# Reading the interface of a helical minibinder

The starting design is a 63-residue, three-helix minibinder that rests against helices and loops of its target, a PTS EIIA type-4 domain-containing protein from Erysipelotrichales.

Target sequence: MIGILLISHGPLAQGLKETYCFFNDESDLLDVLCLQEKDDPADFHEKLSLKCDELDQGDGILIFCDIPGGSPANQAQILQAQRKHDLHIISGCNLIMVLEAYISRNFMDLDALCKHCIAKGRESIMELQLSNVEEADEDAEF

Starting design: MTPRERLLAEARRFGPEMYRHFGPYYDRFLEAIRNADDEDLEKLRRAFRLYRKYMRIMRRLRQ

The two are predicted to dock like this:
Amino acid sequence: MIGILLISHGPLAQGLKETYCFFNDESDLLDVLCLQEKDDPADFHEKLSLKCDELDQGDGILIFCDIPGGSPANQAQILQAQRKHDLHIISGCNLIMVLEAYISRNFMDLDALCKHCIAKGRESIMELQLSNVEEADEDAEF
Amino acid sequence: MTPRERLLAEARRFGPEMYRHFGPYYDRFLEAIRNADDEDLEKLRRAFRLYRKYMRIMRRLRQ
Repeated sequence: MIGILLISHGPLAQGLKETYCFFNDESDLLDVLCLQEKDDPADFHEKLSLKCDELDQGDGILIFCDIPGGSPANQAQILQAQRKHDLHIISGCNLIMVLEAYISRNFMDLDALCKHCIAKGRESIMELQLSNVEEADEDAEF
Repeated sequence: MTPRERLLAEARRFGPEMYRHFGPYYDRFLEAIRNADDEDLEKLRRAFRLYRKYMRIMRRLRQ
């Protein structure tokens, strides 16, 4: 099964996991690593490597990070370049990507899962319209 | 019905919706259900329940 790791500056990754847990009480092979102000890059990299060792069950790891080019993302790319794990890294993570990853990792390989999560995460970003409300009312089951 | 047969029937009932959402990987989901051991079947069942809950939330008024 593909491992899922959420990484961020500060508590964002933890917040995403906790919000995910509102919808599903299981978090098997889903973990977080938050960069703290006291962490230097080597400390973060070492923690990142340990998390990936725990999460890699032979099917690779999908990593979600916050800012492309930020320290968490850079350290994940450094680890990826070491070829110890099969890693795919997505920046600009939102909750929809995390939900889709958990659902779809059961029947997609890592490359397909990565592409699917990007597509669904981008689809979820929209300005809400009054027409959406009317369509949802039509589909509603009370 | 067995748990496998029930999950497969439910997945097929929502087939058009799931095909729109997952594309060809919907067929991979059905194949995973057919071939799963008991542990993997439970994981697939939980994933399907989360998918149904998530799709219902996306429509808001099905809550």

Every structure and outcome here is computed, not measured in an assay.

On binder helix 1, H21 hydrogen-bonds to target E100 and K120, while F22 lies against target I103, F107 and H116. Helix 2 brings Y25 and F29 to target F107. Helix 3 crosses a largely nonpolar surface, with L50 reaching from target F23 to target I103.

Each mutant makes substitutions in the current lead, the best binder design so far.

## Mutant 1

What happens with F to Q at position 29, A to N at 47, L to R at 50 and K to L at 53?

Result: The mutant underperforms badly in silico and has no reliable pose. F29 covered target F107, and A47 and L50 met target I103. Polar replacements probably suit these greasy surfaces poorly, though no substitution is tested alone.

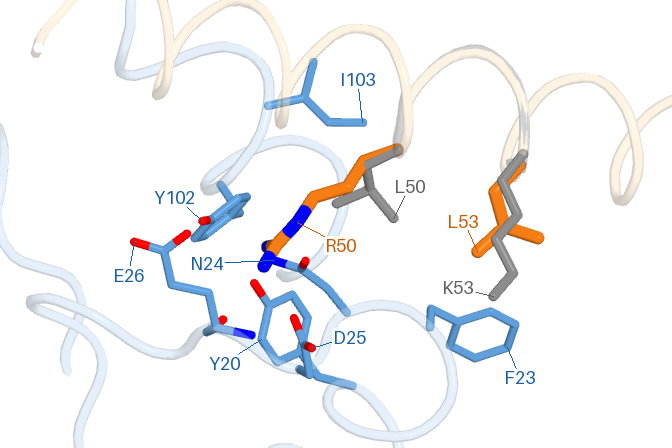
L to R at 50 and K to L at 53, overlaid on the lead's pose, with old side chains gray, new ones orange, and target residues including F23, Y102 and I103 blue. The close-ups each come from a single predicted structure, whose polar contacts are dashed; the text counts only contacts that most of the models share.

## Mutant 2

How about F to Q at position 22, F to L at 29, K to Y at 53 and R to L at 62?

Result: This set is computed to be strongly unfavorable. The binder cannot be placed with confidence, perhaps because both phenylalanine rings that met target F107 are gone.

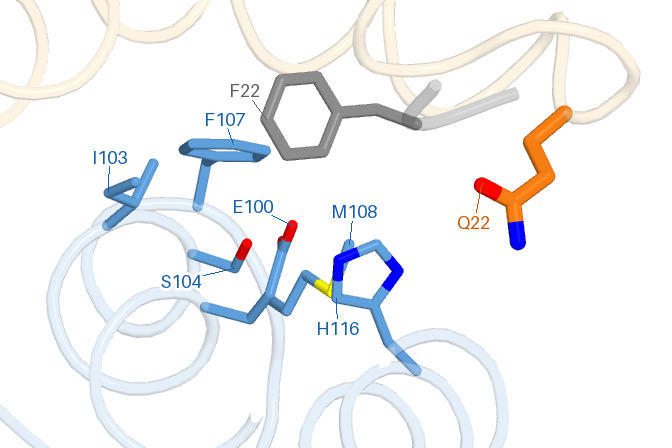
F to Q at 22, overlaid on the lead's pose near target I103, F107 and H116.

## Mutant 3

What follows from G to S at position 15, I to V at 33, R to N at 46 and A to G at 47?

Result: The mutant outperforms the start in silico and becomes the current lead. Position 46 trades a salt bridge with target E26 for packing against target Y102. G47 only grazes target Y102 and I103, while L44 gains target F107 and Y54 gains target L99. Removing the methyl group at 47 may let helix 3 settle differently. Positions 15 and 33 make no lasting contact.

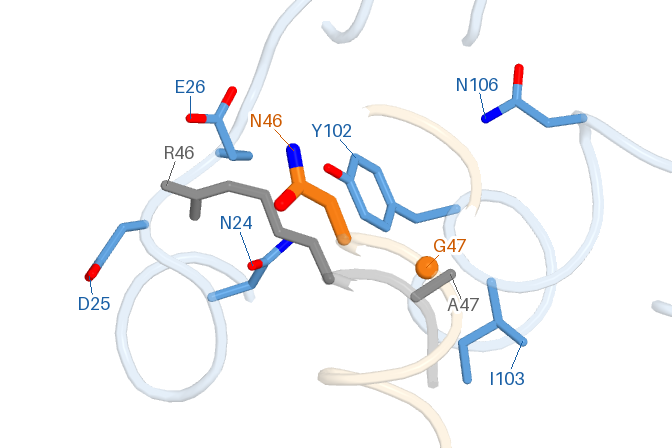
R to N at 46 and A to G at 47, near target E26, Y102 and I103.

## Mutant 4

What does Y to L at position 54 do?

Result: The mutant is predicted to bind more tightly, and L54 is carried forward. Y54 rested on target I96 and L99, whereas leucine only brushes target I96, L99, E100 and I103. A smaller nonpolar side chain may fit more easily, but the contacts alone do not explain the gain.

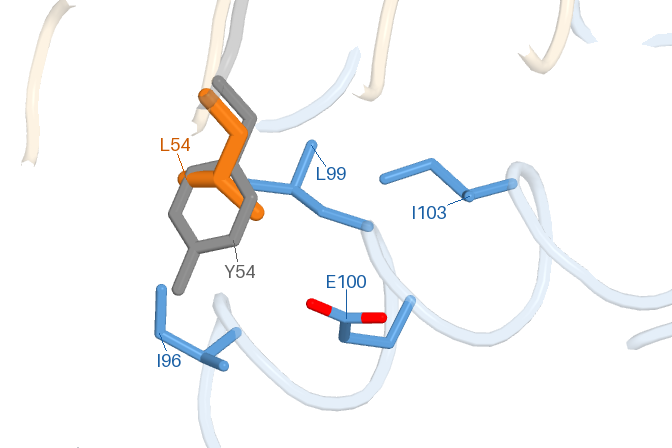
Y to L at 54, beside target I96, L99, E100 and I103.

## Mutant 5

How do Y to W at position 25, L to T at 44, L to I at 50 and K to M at 53 fare?

Result: They are expected to hurt greatly, and no dependable pose emerges. Methionine cannot make K53's side-chain hydrogen bond to the backbone of target F23. Threonine and isoleucine branch close to the backbone, which may disturb how helix 3 packs.

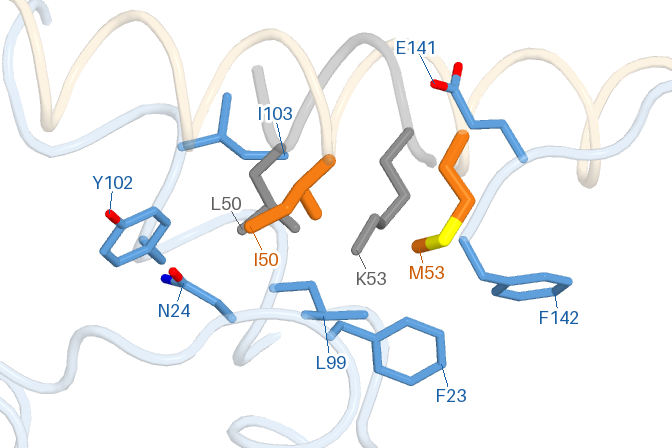
L to I at 50 and K to M at 53, near target F23, N24 and Y102.

## Mutant 6

What about F to I at position 29, A to V at 32, Y to K at 51 and L to K at 54?

Result: Much weaker binding is predicted, with the binder's placement uncertain. Y51 lay against target I103, and L54 bordered the same nonpolar patch. Lysines there would plausibly pay a cost for burying charge.

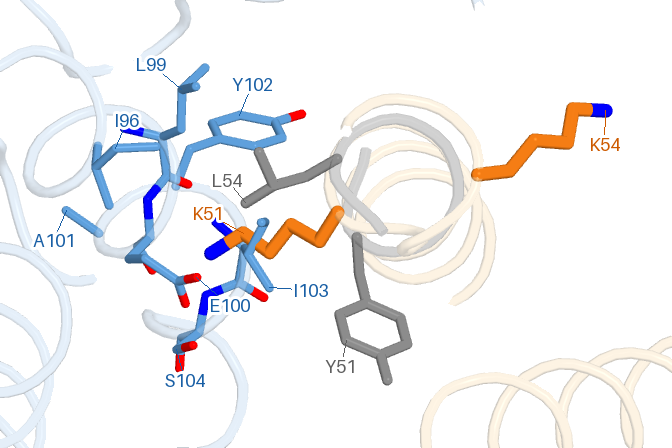
Y to K at 51 and L to K at 54, overlaid on the lead's pose near target L99, E100 and I103.

## Mutant 7

What comes of P to G at position 24, N to R at 46, L to R at 54 and R to E at 62?

Result: The combination is computed to be highly unfavorable and yields no trustworthy pose. The start accommodated R46, so likelier causes include the charge at 54, near target I96 and L99, or a flexible glycine in helix 2.

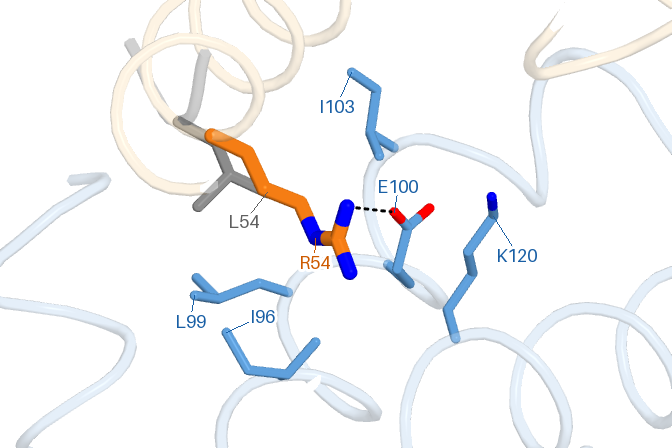
L to R at 54, beside target I96, L99 and E100.

## Mutant 8

How does the lead respond to F to E at position 29, A to E at 32, I to L at 57 and R to Q at 59?

Result: It underperforms severely in silico, with no settled pose. F29 leaned on target F107, and A32 skimmed it. Carboxylates are probably poor partners for that ring, though altering I57's contact with target F23 could also matter.

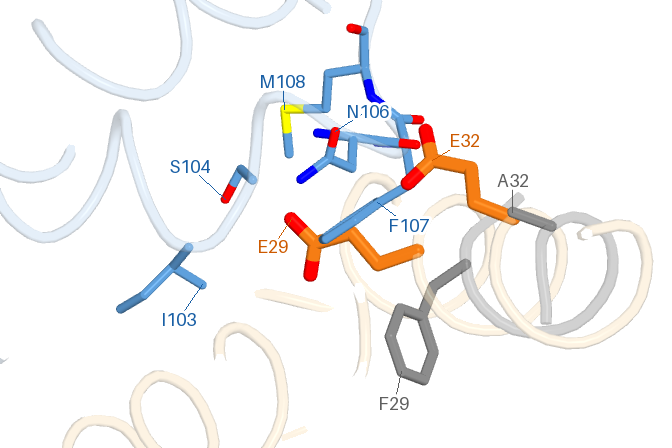
F to E at 29 and A to E at 32, overlaid on the lead's pose near target N106 and F107.

## Mutant 9

What happens with R to Y at position 28, F to L at 29, K to R at 43 and L to I at 50?

Result: The mutant is predicted to bind far more weakly. L29 still meets target F107, but I50 misses target F23 and L99, which leucine reached. L44 loses target F107, and K53 loses its hydrogen bond to target F23. New hydrogen bonds from N46 to target N24 and Y102 apparently do not compensate, suggesting that side-chain shape matters at 50.

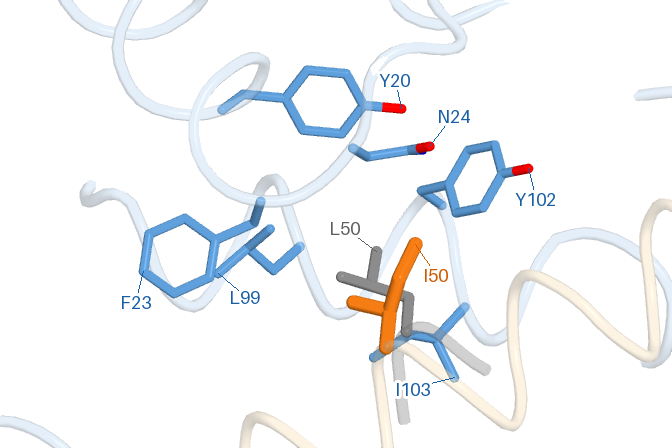
L to I at 50, among target F23, L99, Y102 and I103.

## Mutant 10

What is the effect of Y to H at position 25, A to L at 32, L to Y at 44 and R to Y at 60?

Result: Together they are expected to hurt considerably. Position 25 loses target A112, position 44 loses target F107, K43 leaves target M1, and K53's hydrogen bond disappears. L32 and R28 now press on target F107, and Y60 reaches target M126 and L128. The added bulk may make these new contacts at the expense of the original fit.

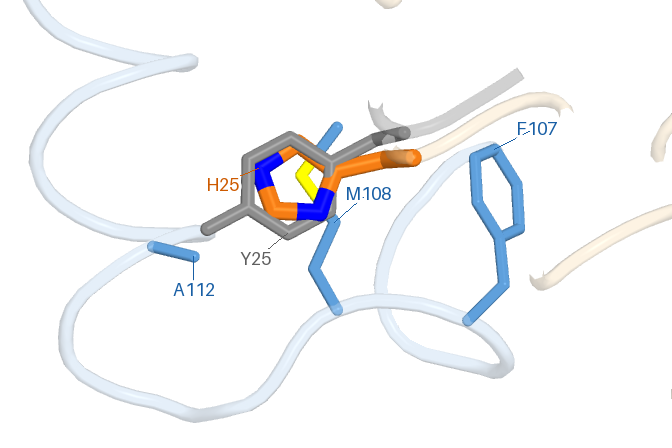
Y to H at 25, beside target F107, M108 and A112.

## Mutant 11

How about R to E at position 20, L to W at 44, I to K at 57 and R to K at 60?

Result: In silico this mutant falls far behind, and its pose is unresolved. Tryptophan may crowd target N106 and F107, where L44 fitted, while lysine puts a charge where I57 met target F23.

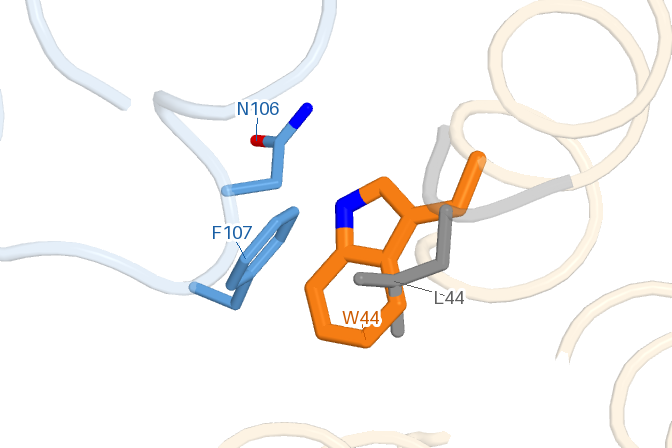
L to W at 44, overlaid on the lead's pose near target N106 and F107.

## Mutant 12

What do R to H at position 20, F to R at 29, R to E at 60 and R to K at 62 do?

Result: Predicted binding is much weaker, with no convincing placement. The replaced arginines made only glancing contacts, so losing F29 against target F107 is the likeliest cause.

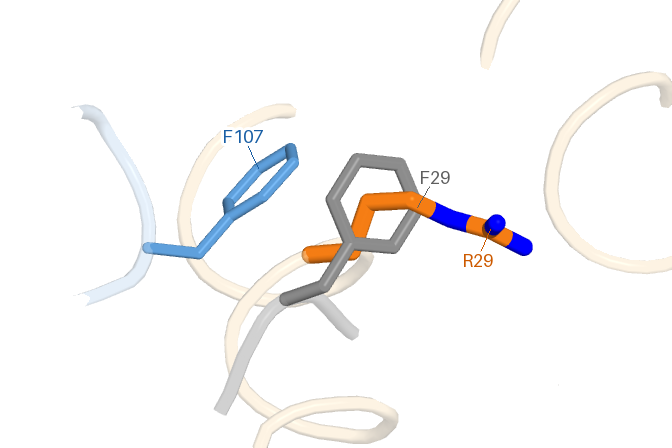
F to R at 29, beside target F107.

## Mutant 13

What does R to E at position 20 do alone?

Result: The substitution is computed to be about neutral, and the lead keeps R20. Either side chain only grazes target K120. This suggests that mutant 11 suffers mainly from its other substitutions.

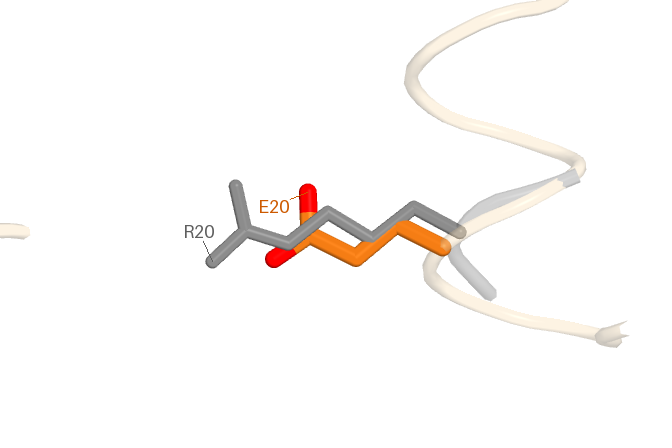
R to E at 20, with no target residue close enough to draw.

## Mutant 14

How do Y to R at position 19, Y to H at 25, R to T at 28 and R to G at 59 fare?

Result: They are expected to help, and this mutant becomes the current lead. H25 keeps target M108 but gives up target F107 and A112, while K43 gains target N106. Position 28 still skims target F107, and 19 and 59 stay off the interface. The contacts single out no cause, and H25 also appears in mutant 10, so it cannot take the credit alone.

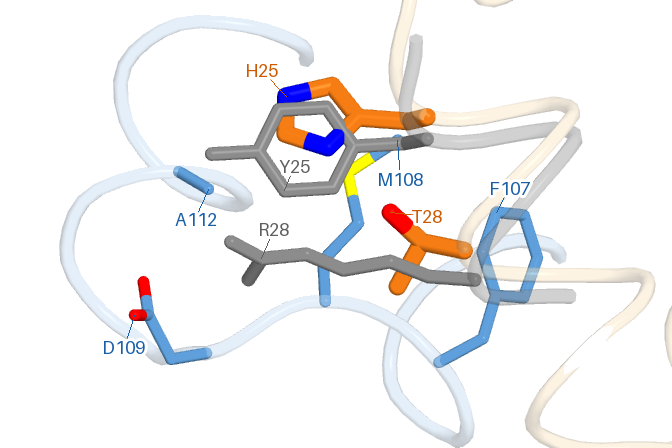
Y to H at 25 and R to T at 28, near target F107, M108 and A112.

## Mutant 15

What follows from F to Y at position 22, H to F at 25, A to V at 32 and L to H at 54?

Result: The mutant underperforms sharply in silico and lacks a reliable pose. F22's site among target I103, F107 and H116 may have no room for a hydroxyl, and H54 brings polarity to a mostly nonpolar patch.

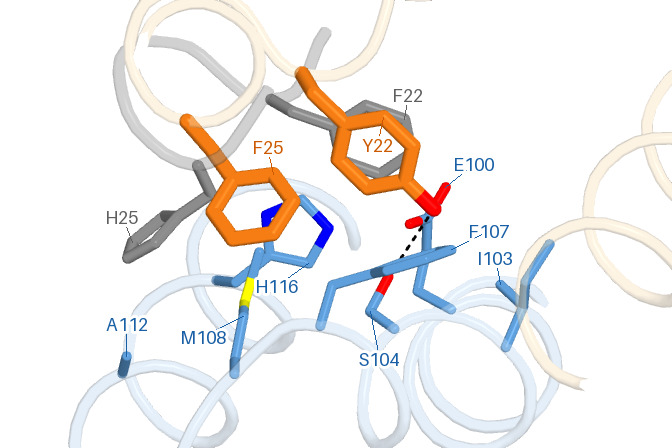
F to Y at 22 and H to F at 25, near target I103, F107, M108 and H116.

## Mutant 16

What happens with G to A at position 47?

Result: Restoring alanine is computed to be unfavorable. Its methyl group presses on target I103 and N106, and N46 gains a hydrogen bond to target E26. However, K43 loses target N106, L50 loses target Y102, and K53 loses its bond to target F23. The methyl seems to shift helix 3, which supports a role for G47 in mutant 3.

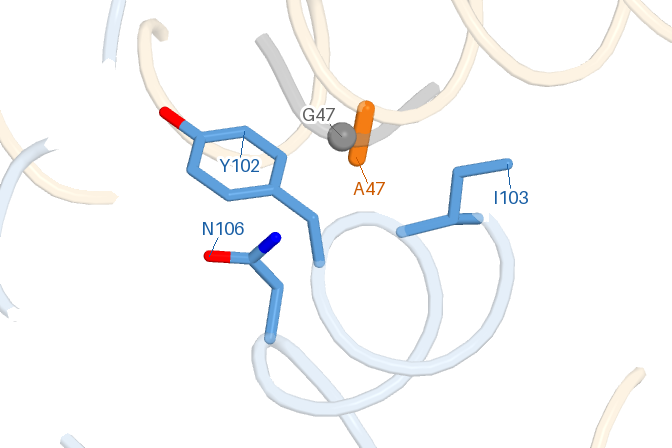
G to A at 47, beside target Y102, I103 and N106.

## Mutant 17

What comes of E to Q at position 10, H to N at 25, D to P at 38 and G to A at 47?

Result: The mutant is predicted to bind more weakly. N25 keeps target M108, and positions 10 and 38 make no lasting contact. K43 again loses target N106 and L50 loses target Y102, echoing mutant 16 and pointing to A47.

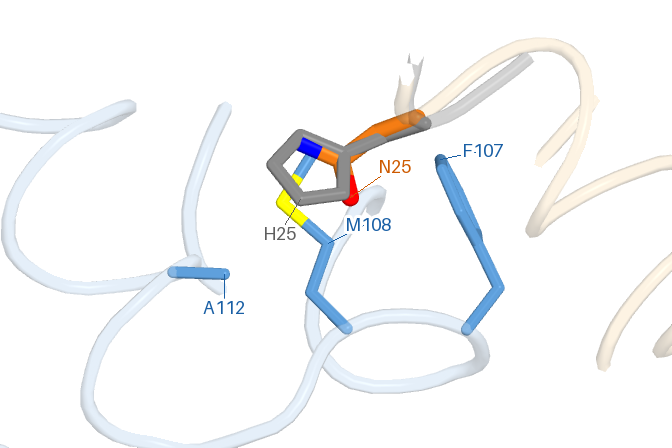
H to N at 25, beside target F107, M108 and A112.

## What this target wants

The best design is mutant 14, which far outperforms the start in silico and has a confidently predicted interface. It carries the substitutions of mutants 3, 4 and 14.

Final design: MTPRERLLAEARRFSPEMRRHFGPHYDTFLEAVRNADDEDLEKLRNGFRLYRKLMRIMGRLRQ

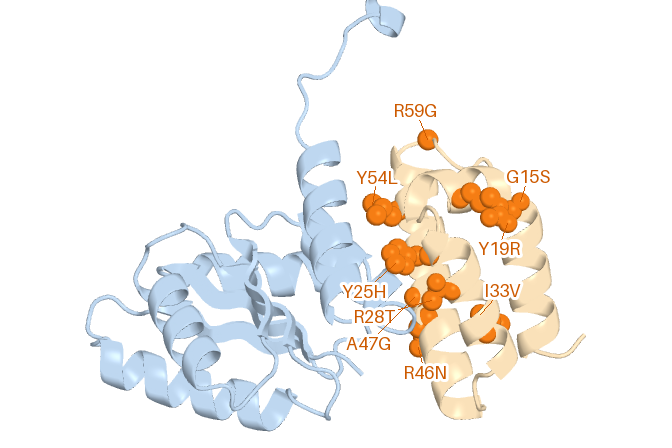
The final complex, with the target pale blue, the binder pale orange, and side chains that differ from the start as orange spheres.

The predictions favor nonpolar cover for target F23, I103 and F107, supplied by binder F22, F29, L44, L50, Y51 and I57. Around this core, H21 hydrogen-bonds to target E100 and K120, and K53 to the backbone of target F23. H25, K43 and N46 line the edge.

Single substitutions give the firmest advice: the predictions prefer glycine to alanine at 47 and leucine to tyrosine at 54, and tolerate either charge at 20. More tentatively, the combined substitutions argue against charged or polar replacements at 22, 29, 50, 51, 54 and 57, large rings at 44, and isoleucine at 50.